# Editing a nanobody against the chaperone HslO

The target was HslO, an Hsp33 family chaperone from Bacillota, possibly a single domain of it: MKDYLIRGIDKTGNIRIFVATTTNMVEEARNNHNTSPTATAALGRALTAGSMMGVMMKNEKDRLTLKISGDGPIGTIMIVANNKVEIKGYVDHPYADVPSRDDGKLDVGRLVGSNGTITTIMDLGLKEPYIGQANLVSGEIAEDLATYYVISEQQPSAIGLGVLVDKDISVKAAGGYIIQLLPDVSDEDITKIEEAISKHLQYPL

The starting binder was a 115-residue nanobody: EVQLVESGGGLVQTGDSLRLSCAASGSTSIALYMAWFRQAPGKQRELVARVFNDGSTEYADFAKVRFTISRDTAKQTVYLQMSSLRPEDTAVYYCAVRGIFRIYWGQGTQVTVSS

Co-folded model of the target and the binder:
């Protein structure tokens, strides 16, 4: 199954949507860096996010750096992307790992840590790059990035990221989505969109 | 529309306790969690504690031992019990409700801890 990225705007012009599958990309990164299962999940979530964020940029020479620096054992996660889904990523400590959660899921939040920052650096060919930053809230990456967009970009965003690591430590599936409200959407319409998303996406209540 | 009203802030001394309250009104049907954040002068707003819909809680490291978040669903109210306060806890404390796309903020309540 090959990787893909789709972007679009809903019929009413209220939201823009990015959806990506990144299974092959994340498996390649695992092979290149020899990441532990939890580090593969952390790096894979970051690579998936960076791929979708990259295609938001207008120009071929634009570059995004996504830096996630928590207090967890993985250290810093660093992603560099362009608008053609050409992406590189690494982590400080690819062999770091932590126990699974009680429900058996990989504990990315513990590996990354929730004390630290998420930083975006966009080189858009101007004299100085744009730099945005927010504190981490969970270390789970999707929530931290969504919070970054809300707080630092004033860009209401819903983000999901997932990496499924098989028992042989290979990547079985990876992907995610970014959904963003377009300007001037009414509060009434936002409520309707949230209710629809809540019914059709498996968000925690 | 979600509205949040904090109360309970004030000036206290090192070692004192303080209880913050946040009353929520309006539509909160799509809340992922309720939380307390704080912002000291010159610093970024940081999470203190949060409570999820299933009643589970999470705390920042500085808050784990000294602070307790709790929720009264019937009153639509969230509390932050702060114990053993220190000068570095001085900040504006904000109640927050995390929606899917947005964070809804209260106006904040000042907590000042003197030496």
């Amino acid at each position: 199954m090959k990787d893909y990225l789709i972007r679009g705007i809903d019929k009413t012009g209220n939201i823009r949507i990015f959806v990506a599958t990144t299974t092959n990309m994340v498996e390649e990164a695992r092979n290149n860096h020899n990441t532990s299962p939890t580090a593969t999940a952390a790096l894979g979530r970051a690579l998936t996010a960076g791929s979708m964020m990259g295609v938001m940029m207008k120009n071929e020479k634009d570059r995004l750096t996504l830096k996630i620096s928590g207090d967890g054992p993985i250290g810093t996660i660093m992603i560099v992307a362009n608008n053609k889904v050409e992406i590189k990523g690494y982590v400080d400590h690819p062999y770091a790992d932590v126990p699974s959660r009680d429900d058996g899921k990989l504990d990315v939040g513990r590996l990354v840590g929730s004390n630290g920052t998420i930083t975006t650096i966009m080189d858009l060919g101007l004299k100085e790059p744009y730099i945005g930053q927010a504190n981490l809230v969970s270390g789970e990456i999707a929530e931290d990035l969504a919070t970054y967009y809300v707080i630092s970009e004033q860009q209401p965003s819903a983000i999901g990221l997932g990496v499924l690591v098989d028992k042989d430590i290979s990547v079985k599936a990876a992907g995610g989505y970014i959904i963003q409200l377009l300007p001037d959407v009414s509060d009434e319409d936002i409520t309707k969109i949230e209710e629809a998303i809540s019914k059709h996406l498996q968000y925690p209540l | 529309e979600v509205q949040l009203v904090e109360s309970g802030g004030g000036l206290v001394q090192t070692g004192d306790s303080l209880r913050l309250s946040c009353a929520a009104s309006g539509s909160t049907s799509i809340a992922l969690y309720m939380a307390w954040f704080r912002q000291a002068p010159g610093k970024q707003r940081e999470l203190v504690a949060r409570v999820f819909n299933d009643g589970s809680t999470e705390y920042a490291d500085f808050a784990k031992v000294r602070f307790t978040i709790s929720r009264d669903t019937a009153k639509q109210t969230v509390y932050l019990q702060m114990s053993s306060l220190r000068p570095e806890d001085t900040a504006v404390y904000y109640c927050a409700v995390r929606g899917i796309f947005r964070i809804y903020w209260g106006q904040g309540t000042q907590v000042t801890v003197s030496s």

Residues are numbered sequentially along each chain, without an antibody scheme. The site on the target combined a helical stretch from Glu143 to Ile151, another from Asp187 to Leu201, and a largely nonpolar patch around Pro156, Ala158 and Ile179. The nanobody laid CDR3 across this patch, while CDR1 and CDR2 reached target Glu143 and the framework met target Asn135.

Every complex described here was modeled, and every binding outcome is a prediction rather than a measurement. A script chose the edits, always applying them to the running best, initially the starting nanobody.

## Mutant 1

With Tyr33 to Leu, Arg98 to Tyr and Arg102 to Val, the target was predicted to be held far more weakly. No reliable pose emerged. The original side chains had hydrogen-bonded to target Glu143 and Thr147 and formed a salt bridge with target Asp187, respectively. Removing so much polar anchoring probably hurt, though no single edit could be blamed.

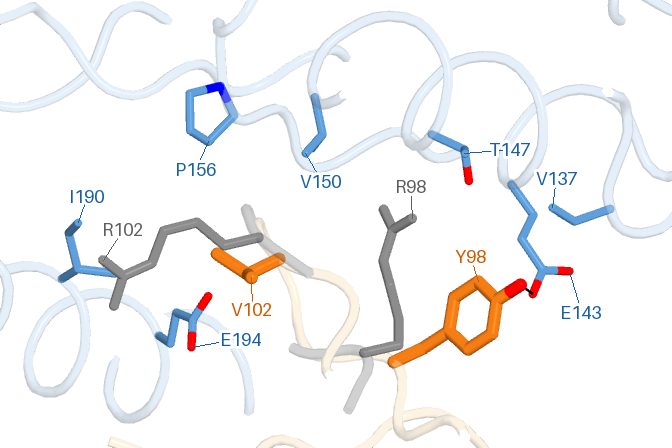
Arg102 to Val and Arg98 to Tyr near target Thr147, Pro156 and Ile190, with old side chains gray, new ones orange and target residues blue. Each close-up shows one of several predicted models, with close polar atoms joined by dashes; a bond that most other predictions lack is treated as absent in the text.

## Mutant 2

The variant with Ser29 to Asn and Arg50 to Tyr showed a large loss in predicted affinity. It had no dependable binding position. Ser29 had only grazed target Glu195, whereas Arg50 in CDR2 had paired with target Glu143. Tyrosine lacks the charge for that salt bridge, making it the likelier culprit.

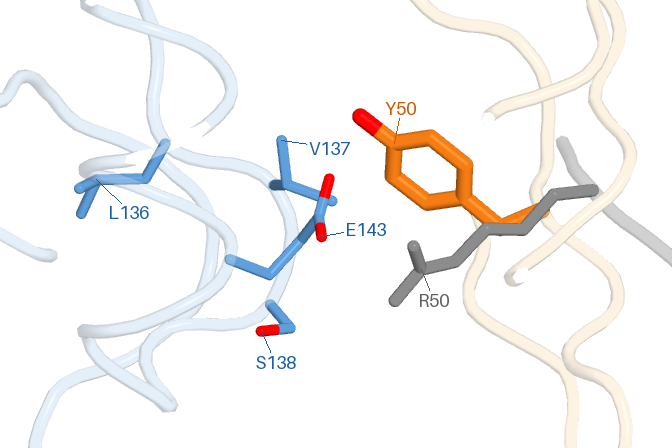
Arg50 to Tyr beside target Val137, Ser138 and Glu143.

## Mutant 3

Carrying Arg50 to Gln and Ile103 to Val, the binder greatly underperformed the running best in the prediction. Its placement was again uncertain. Glutamine can hydrogen-bond but offers target Glu143 no countercharge, and valine shortens a CDR3 side chain that had rested on target Val150 and Ile151. Either could have contributed.

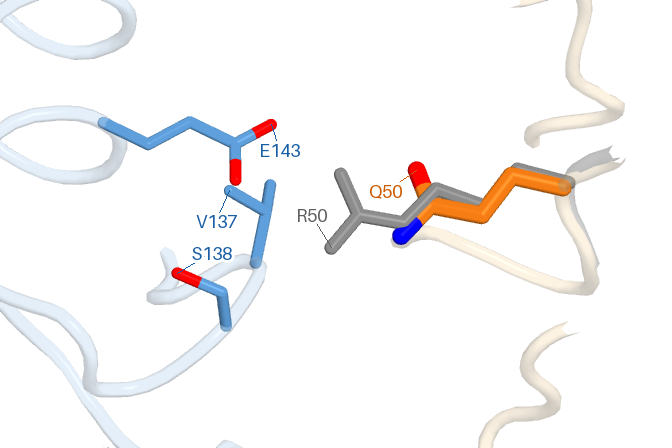
Arg50 to Gln, overlaid on the earlier pose, with target Val137, Ser138 and Glu143.

## Mutant 4

Asn53 to Gln together with Phe101 to Gln was predicted to be strongly affinity-reducing. No convincing complex formed. Asn53 in CDR2 had made no lasting contact, but Phe101 had nestled among target Pro156, Ala158, Ile179, Leu181, Ile193 and Ile197. Burying a polar amide in that greasy pocket was the more plausible problem.

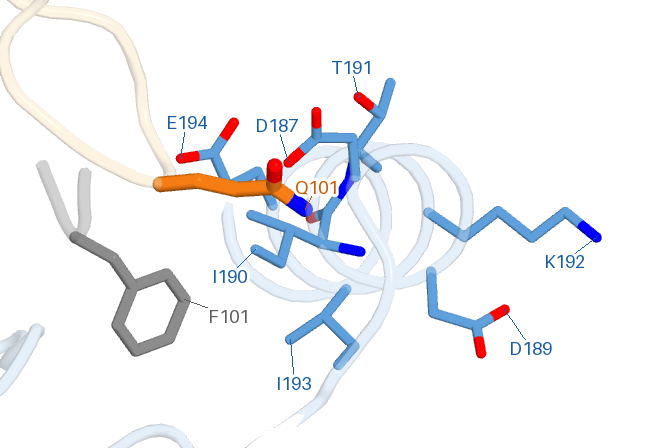
Phe101 to Gln, overlaid on the earlier pose, near target Ile190, Ile193 and Glu194.

## Mutant 5

The sole edit was Phe101 to Lys, and the predicted hold became much looser. The model could not place the binder reliably. Although the target is acidic nearby, the pocket itself is lined with hydrocarbon, and lysine would presumably have to shed its water there with little compensation.

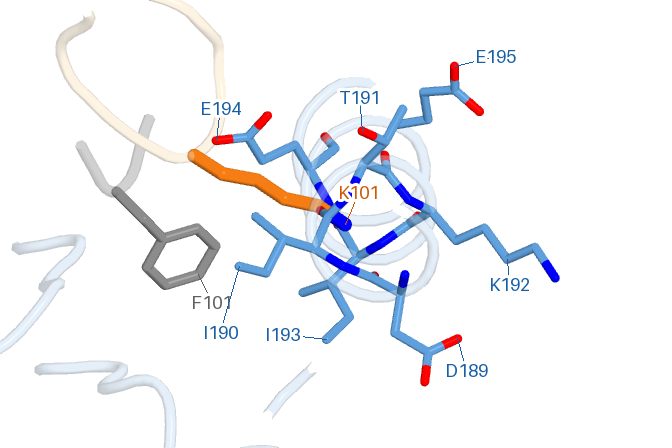
Phe101 to Lys, overlaid on the earlier pose, near target Ile190, Ile193 and Glu194.

## Mutant 6

Were Arg50 to His and Ile100 to Ser adopted, the target would be expected to be held more weakly. The pose shifted, His50 found no stable partner, and binder Tyr33 also let go of target Glu143. Ile100 had lain against target Glu194, Ile197 and Ser198, whereas serine offered only a backbone hydrogen bond to Glu194. A new bond from binder Ser27 to target Glu195 apparently did not compensate.

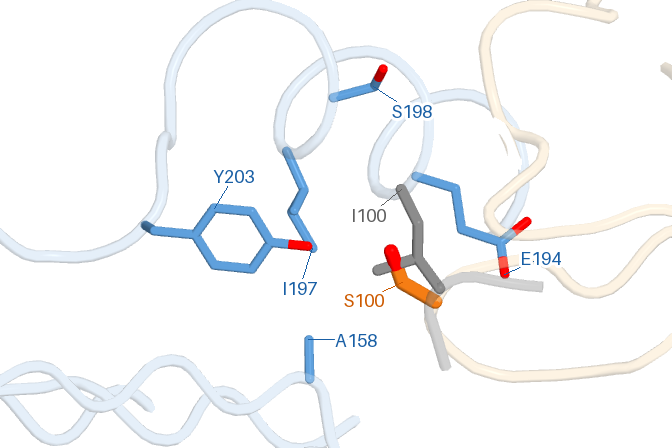
Ile100 to Ser near target Glu194, Ile197 and Ser198.

## Mutant 7

Combining Arg98 to Lys with Arg102 to Pro gave a steep drop in computed affinity. No trustworthy pose remained. Lysine keeps the charge but may not reproduce arginine's hydrogen bond to target Thr147. Proline cannot pair with target Asp187 and also constrains the loop backbone. Their effects were not separable.

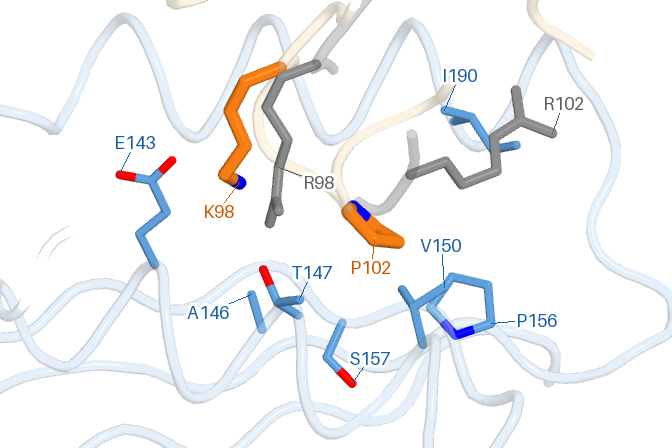
Arg102 to Pro and Arg98 to Lys near target Thr147, Pro156 and Ile190.

## Mutant 8

With Ile100 to Tyr, Phe101 to Arg and Arg102 to Trp, the modeled binder fell far behind the running best. Its position was unresolved. The edits put a charge at the pocket position, flanked it with bulky rings and removed the partner of target Asp187. The charge alone might have sufficed, judging from mutant 5.

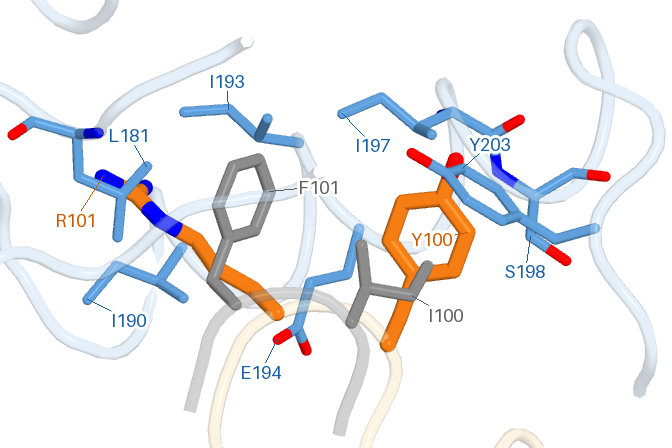
Phe101 to Arg and Ile100 to Tyr, overlaid on the earlier pose, near target Leu181, Ile193 and Ile197.

## Mutant 9

Gly99 to Arg was predicted to be affinity-enhancing. Glycine had scarcely reached target Glu194, but arginine lay along it and formed a salt bridge, a likely source of the gain. The rest of CDR3 adjusted: Ile100 met target Ala158, Phe101 met target Ile190, and Arg102 left target Pro156 while gaining a hydrogen bond to target Thr191. This became the running best.

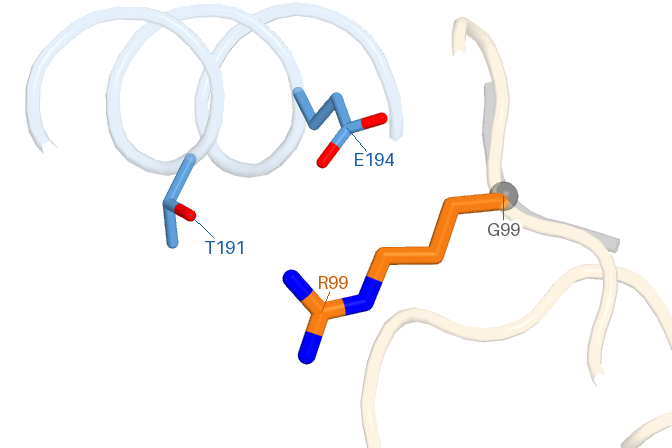
Gly99 to Arg with target Thr191 and Glu194.

## Mutant 10

The edits were Arg50 to Tyr, Arg98 to Tyr and Arg99 to Tyr, and the computed hold was much looser. The salt bridges to target Glu143 and Glu194 disappeared, as did Arg98's bond to target Thr147. In a shifted pose, Tyr50 leaned on target Val137 while the other new tyrosines made only glancing contact. Aromatic bulk seemed a poor substitute for positive charge on this acidic surface.

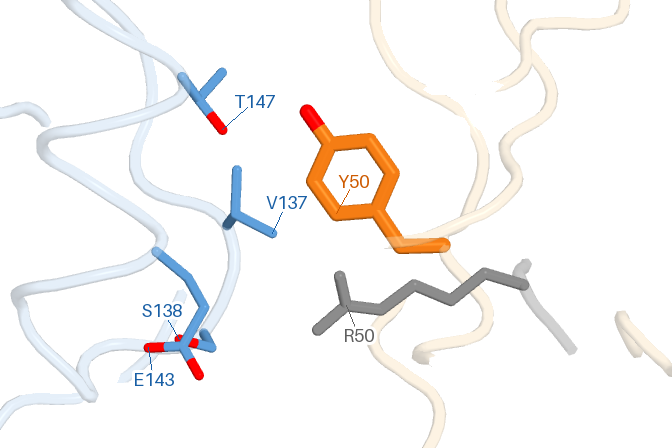
Arg50 to Tyr among target Val137, Ser138, Glu143 and Thr147.

## Mutant 11

With Leu32 to Asp and Phe101 to Leu, the target was predicted to be held more tightly. Position 32 in CDR1 had no steady contact either way. Leu101 gave up the ring's contacts with target Ile179, Leu181, Ile190 and Ile193, but kept Pro156, Ala158 and Ile197 and restored a backbone hydrogen bond with target Ser157 seen in the starting design. Binder Trp105 also reached target Ile151.

A smaller hydrophobe may have let the loop seat better, although neither edit was tested alone. Both joined Arg99 in the running best.

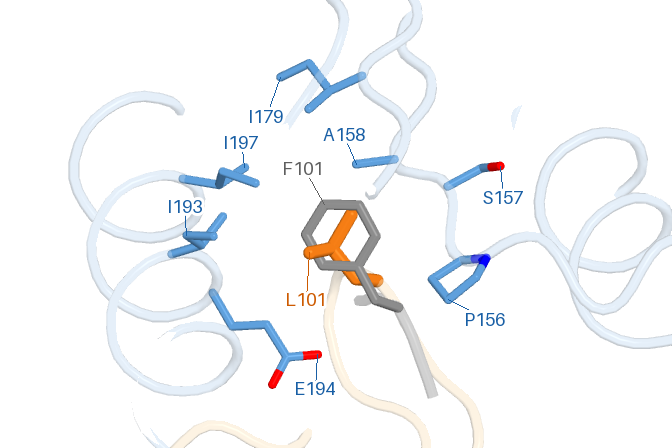
Phe101 to Leu among target Pro156, Ser157, Ala158, Ile179 and Ile197.

## Mutant 12

The variant with Tyr33 to Asn, Leu101 to Ile and Ile103 to Phe lost predicted affinity. Position 33 traded a faint contact with target Glu143 for one with target Leu205, and Phe103 simply kept target Val150. Ile101 reached target Leu181 but lost Ala158 and the backbone bond with Ser157. Binder Arg98 and Arg99 also lost their polar links. Branching near the backbone may have unseated the loop, but the edits were confounded.

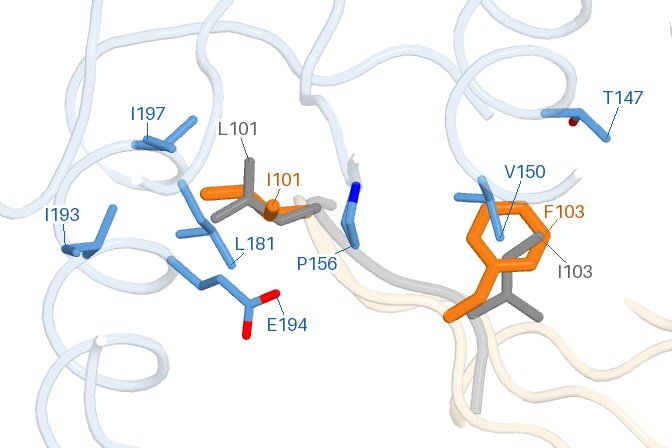
Leu101 to Ile and Ile103 to Phe near target Val150, Pro156, Leu181 and Ile197.

## Mutant 13

Bearing Ile30 to His, Tyr33 to Thr and Leu101 to Asn, the binder was predicted to perform far below the running best. No credible pose was found. Asparagine is roughly leucine's size but polar, which fitted the earlier losses in this pocket. The CDR1 edits, including replacement of the isoleucine against target Glu194 and Glu195, may also have mattered.

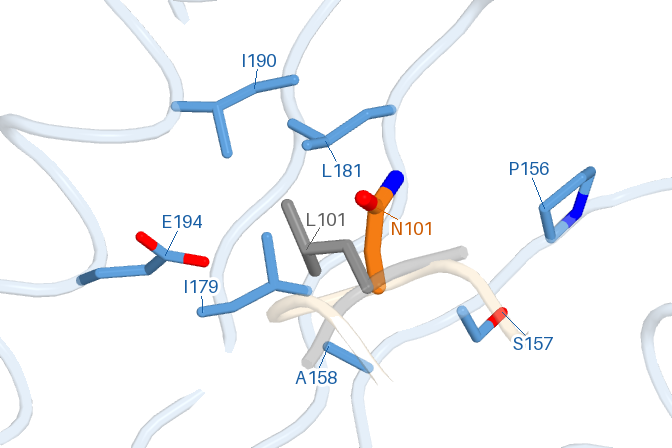
Leu101 to Asn near target Pro156, Ser157, Ala158 and Ile179.

## Mutant 14

Arg98 to Gly, on its own, was computed to be strongly affinity-reducing. The hydrogen bond to target Thr147 vanished and glycine touched nothing consistently. Added loop flexibility may have contributed, but tyrosine and lysine had also appeared only in poorer mutants, suggesting a need for arginine's reach and bonding geometry.

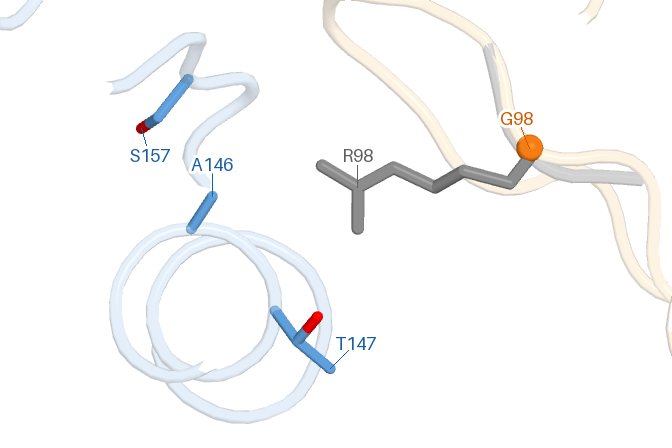
Arg98 to Gly near target Ala146, Thr147 and Ser157.

## Mutant 15

The only edit was Arg50 to His, and the predicted hold loosened sharply. The complex lost its defined pose. Histidine is shorter and mostly uncharged at neutral pH, so it probably could not sustain the salt bridge with target Glu143. The same edit had accompanied a milder loss in mutant 6, on a different background.

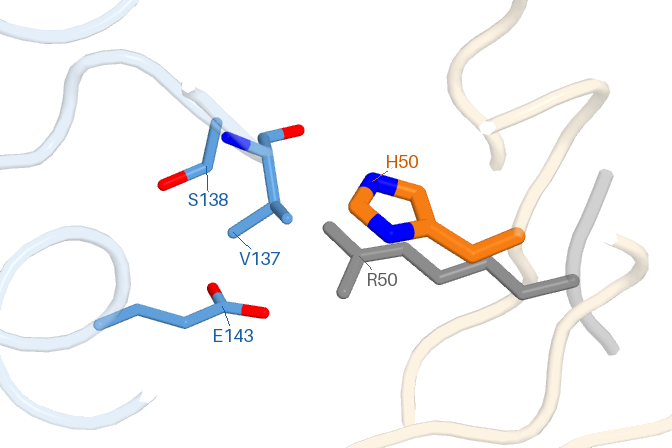
Arg50 to His beside target Val137, Ser138 and Glu143.

## Mutant 16

With Tyr33 to Asn alone, the target was expected to be held far more weakly. No secure pose emerged, although Tyr33 had only brushed target Glu143 in the running best. The contacts explained neither this large loss nor the milder one in mutant 12, which included the same edit. The ring might help support neighboring binder side chains.

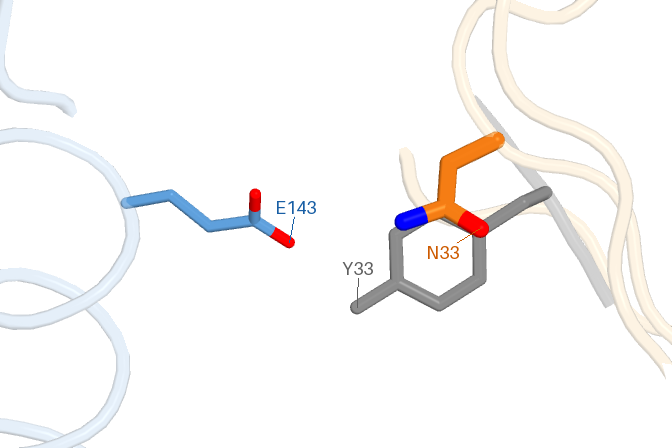
Tyr33 to Asn beside target Glu143.

## Mutant 17

The Arg102 to Lys variant showed a loss in modeled affinity. Lysine stayed against target Pro156 and made a backbone hydrogen bond to target Glu194, but lost the salt bridge with Asp187 and the contact with Ile190. Charge alone was apparently insufficient without arginine's longer reach and flat guanidinium group.

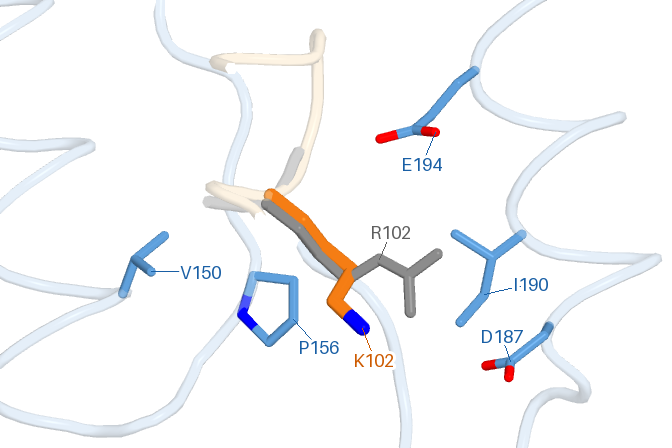
Arg102 to Lys among target Pro156, Asp187, Ile190 and Glu194.

## Mutant 18

With Ile30 to Ser, Ala31 to Ser and Thr57 to Ala, the binder outperformed the running best in the prediction. Ile30 had pressed against target Glu194 and Glu195, while Ser30 only skimmed Glu195 and Ser198. Positions 31 and 57 had no stable target contact before or after. A small polar residue might suit that acidic edge, but the contacts did not explain the gain. All three edits were kept.

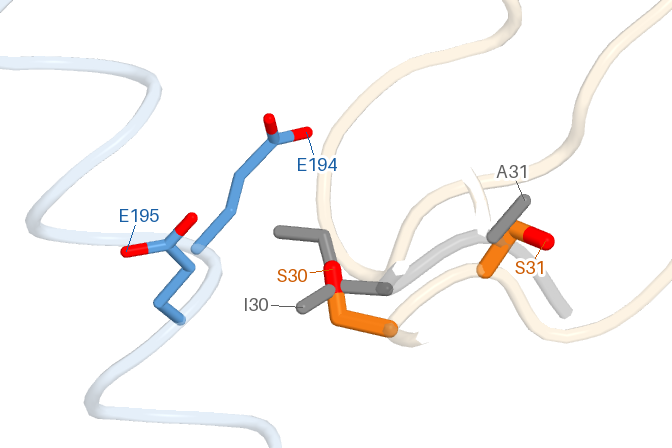
Ile30 to Ser and Ala31 to Ser near target Glu194 and Glu195.

## The final design

Mutant 18 was the best overall, with a confidently modeled interface and predicted binding far better than the start. It carried Ile30 to Ser, Ala31 to Ser, Leu32 to Asp, Thr57 to Ala, Gly99 to Arg and Phe101 to Leu.

Its sequence was: EVQLVESGGGLVQTGDSLRLSCAASGSTSSSDYMAWFRQAPGKQRELVARVFNDGSAEYADFAKVRFTISRDTAKQTVYLQMSSLRPEDTAVYYCAVRRILRIYWGQGTQVTVSS

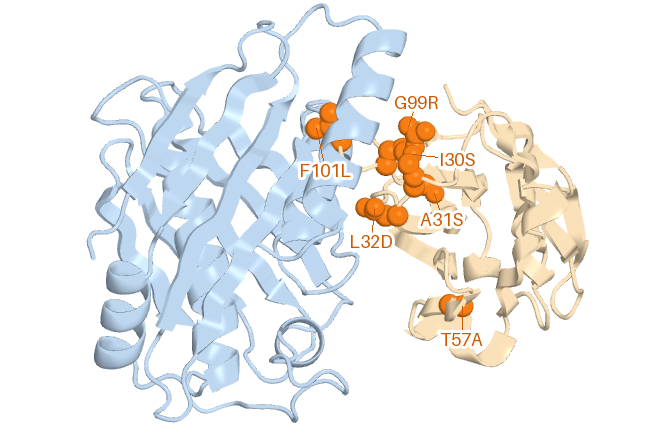
The whole final complex, with the target pale blue, the binder pale orange and side chains that differ from the start as orange spheres.

## What this target wants

The predictions favored a hydrophobic CDR3 anchor surrounded by arginines. Binder position 101 needed a nonpolar side chain against target Pro156, Ala158 and Ile197. Leucine, with its backbone bonded to target Ser157, featured in the best design, and phenylalanine also served. Binder Ile100 and Ile103 extended the packing, though neither was tested alone.

Around that anchor, the models preferred arginine at binder position 50 for target Glu143, at 98 for Thr147, at 99 for Glu194 and at 102 for Asp187. They also favored keeping binder Tyr33 despite its variable contact with the target, while binder positions 30 to 32 accepted small or polar residues.

The predictions argued against polar or charged side chains at binder position 101, against shrinking Tyr33, and against replacing these arginines, even with lysine.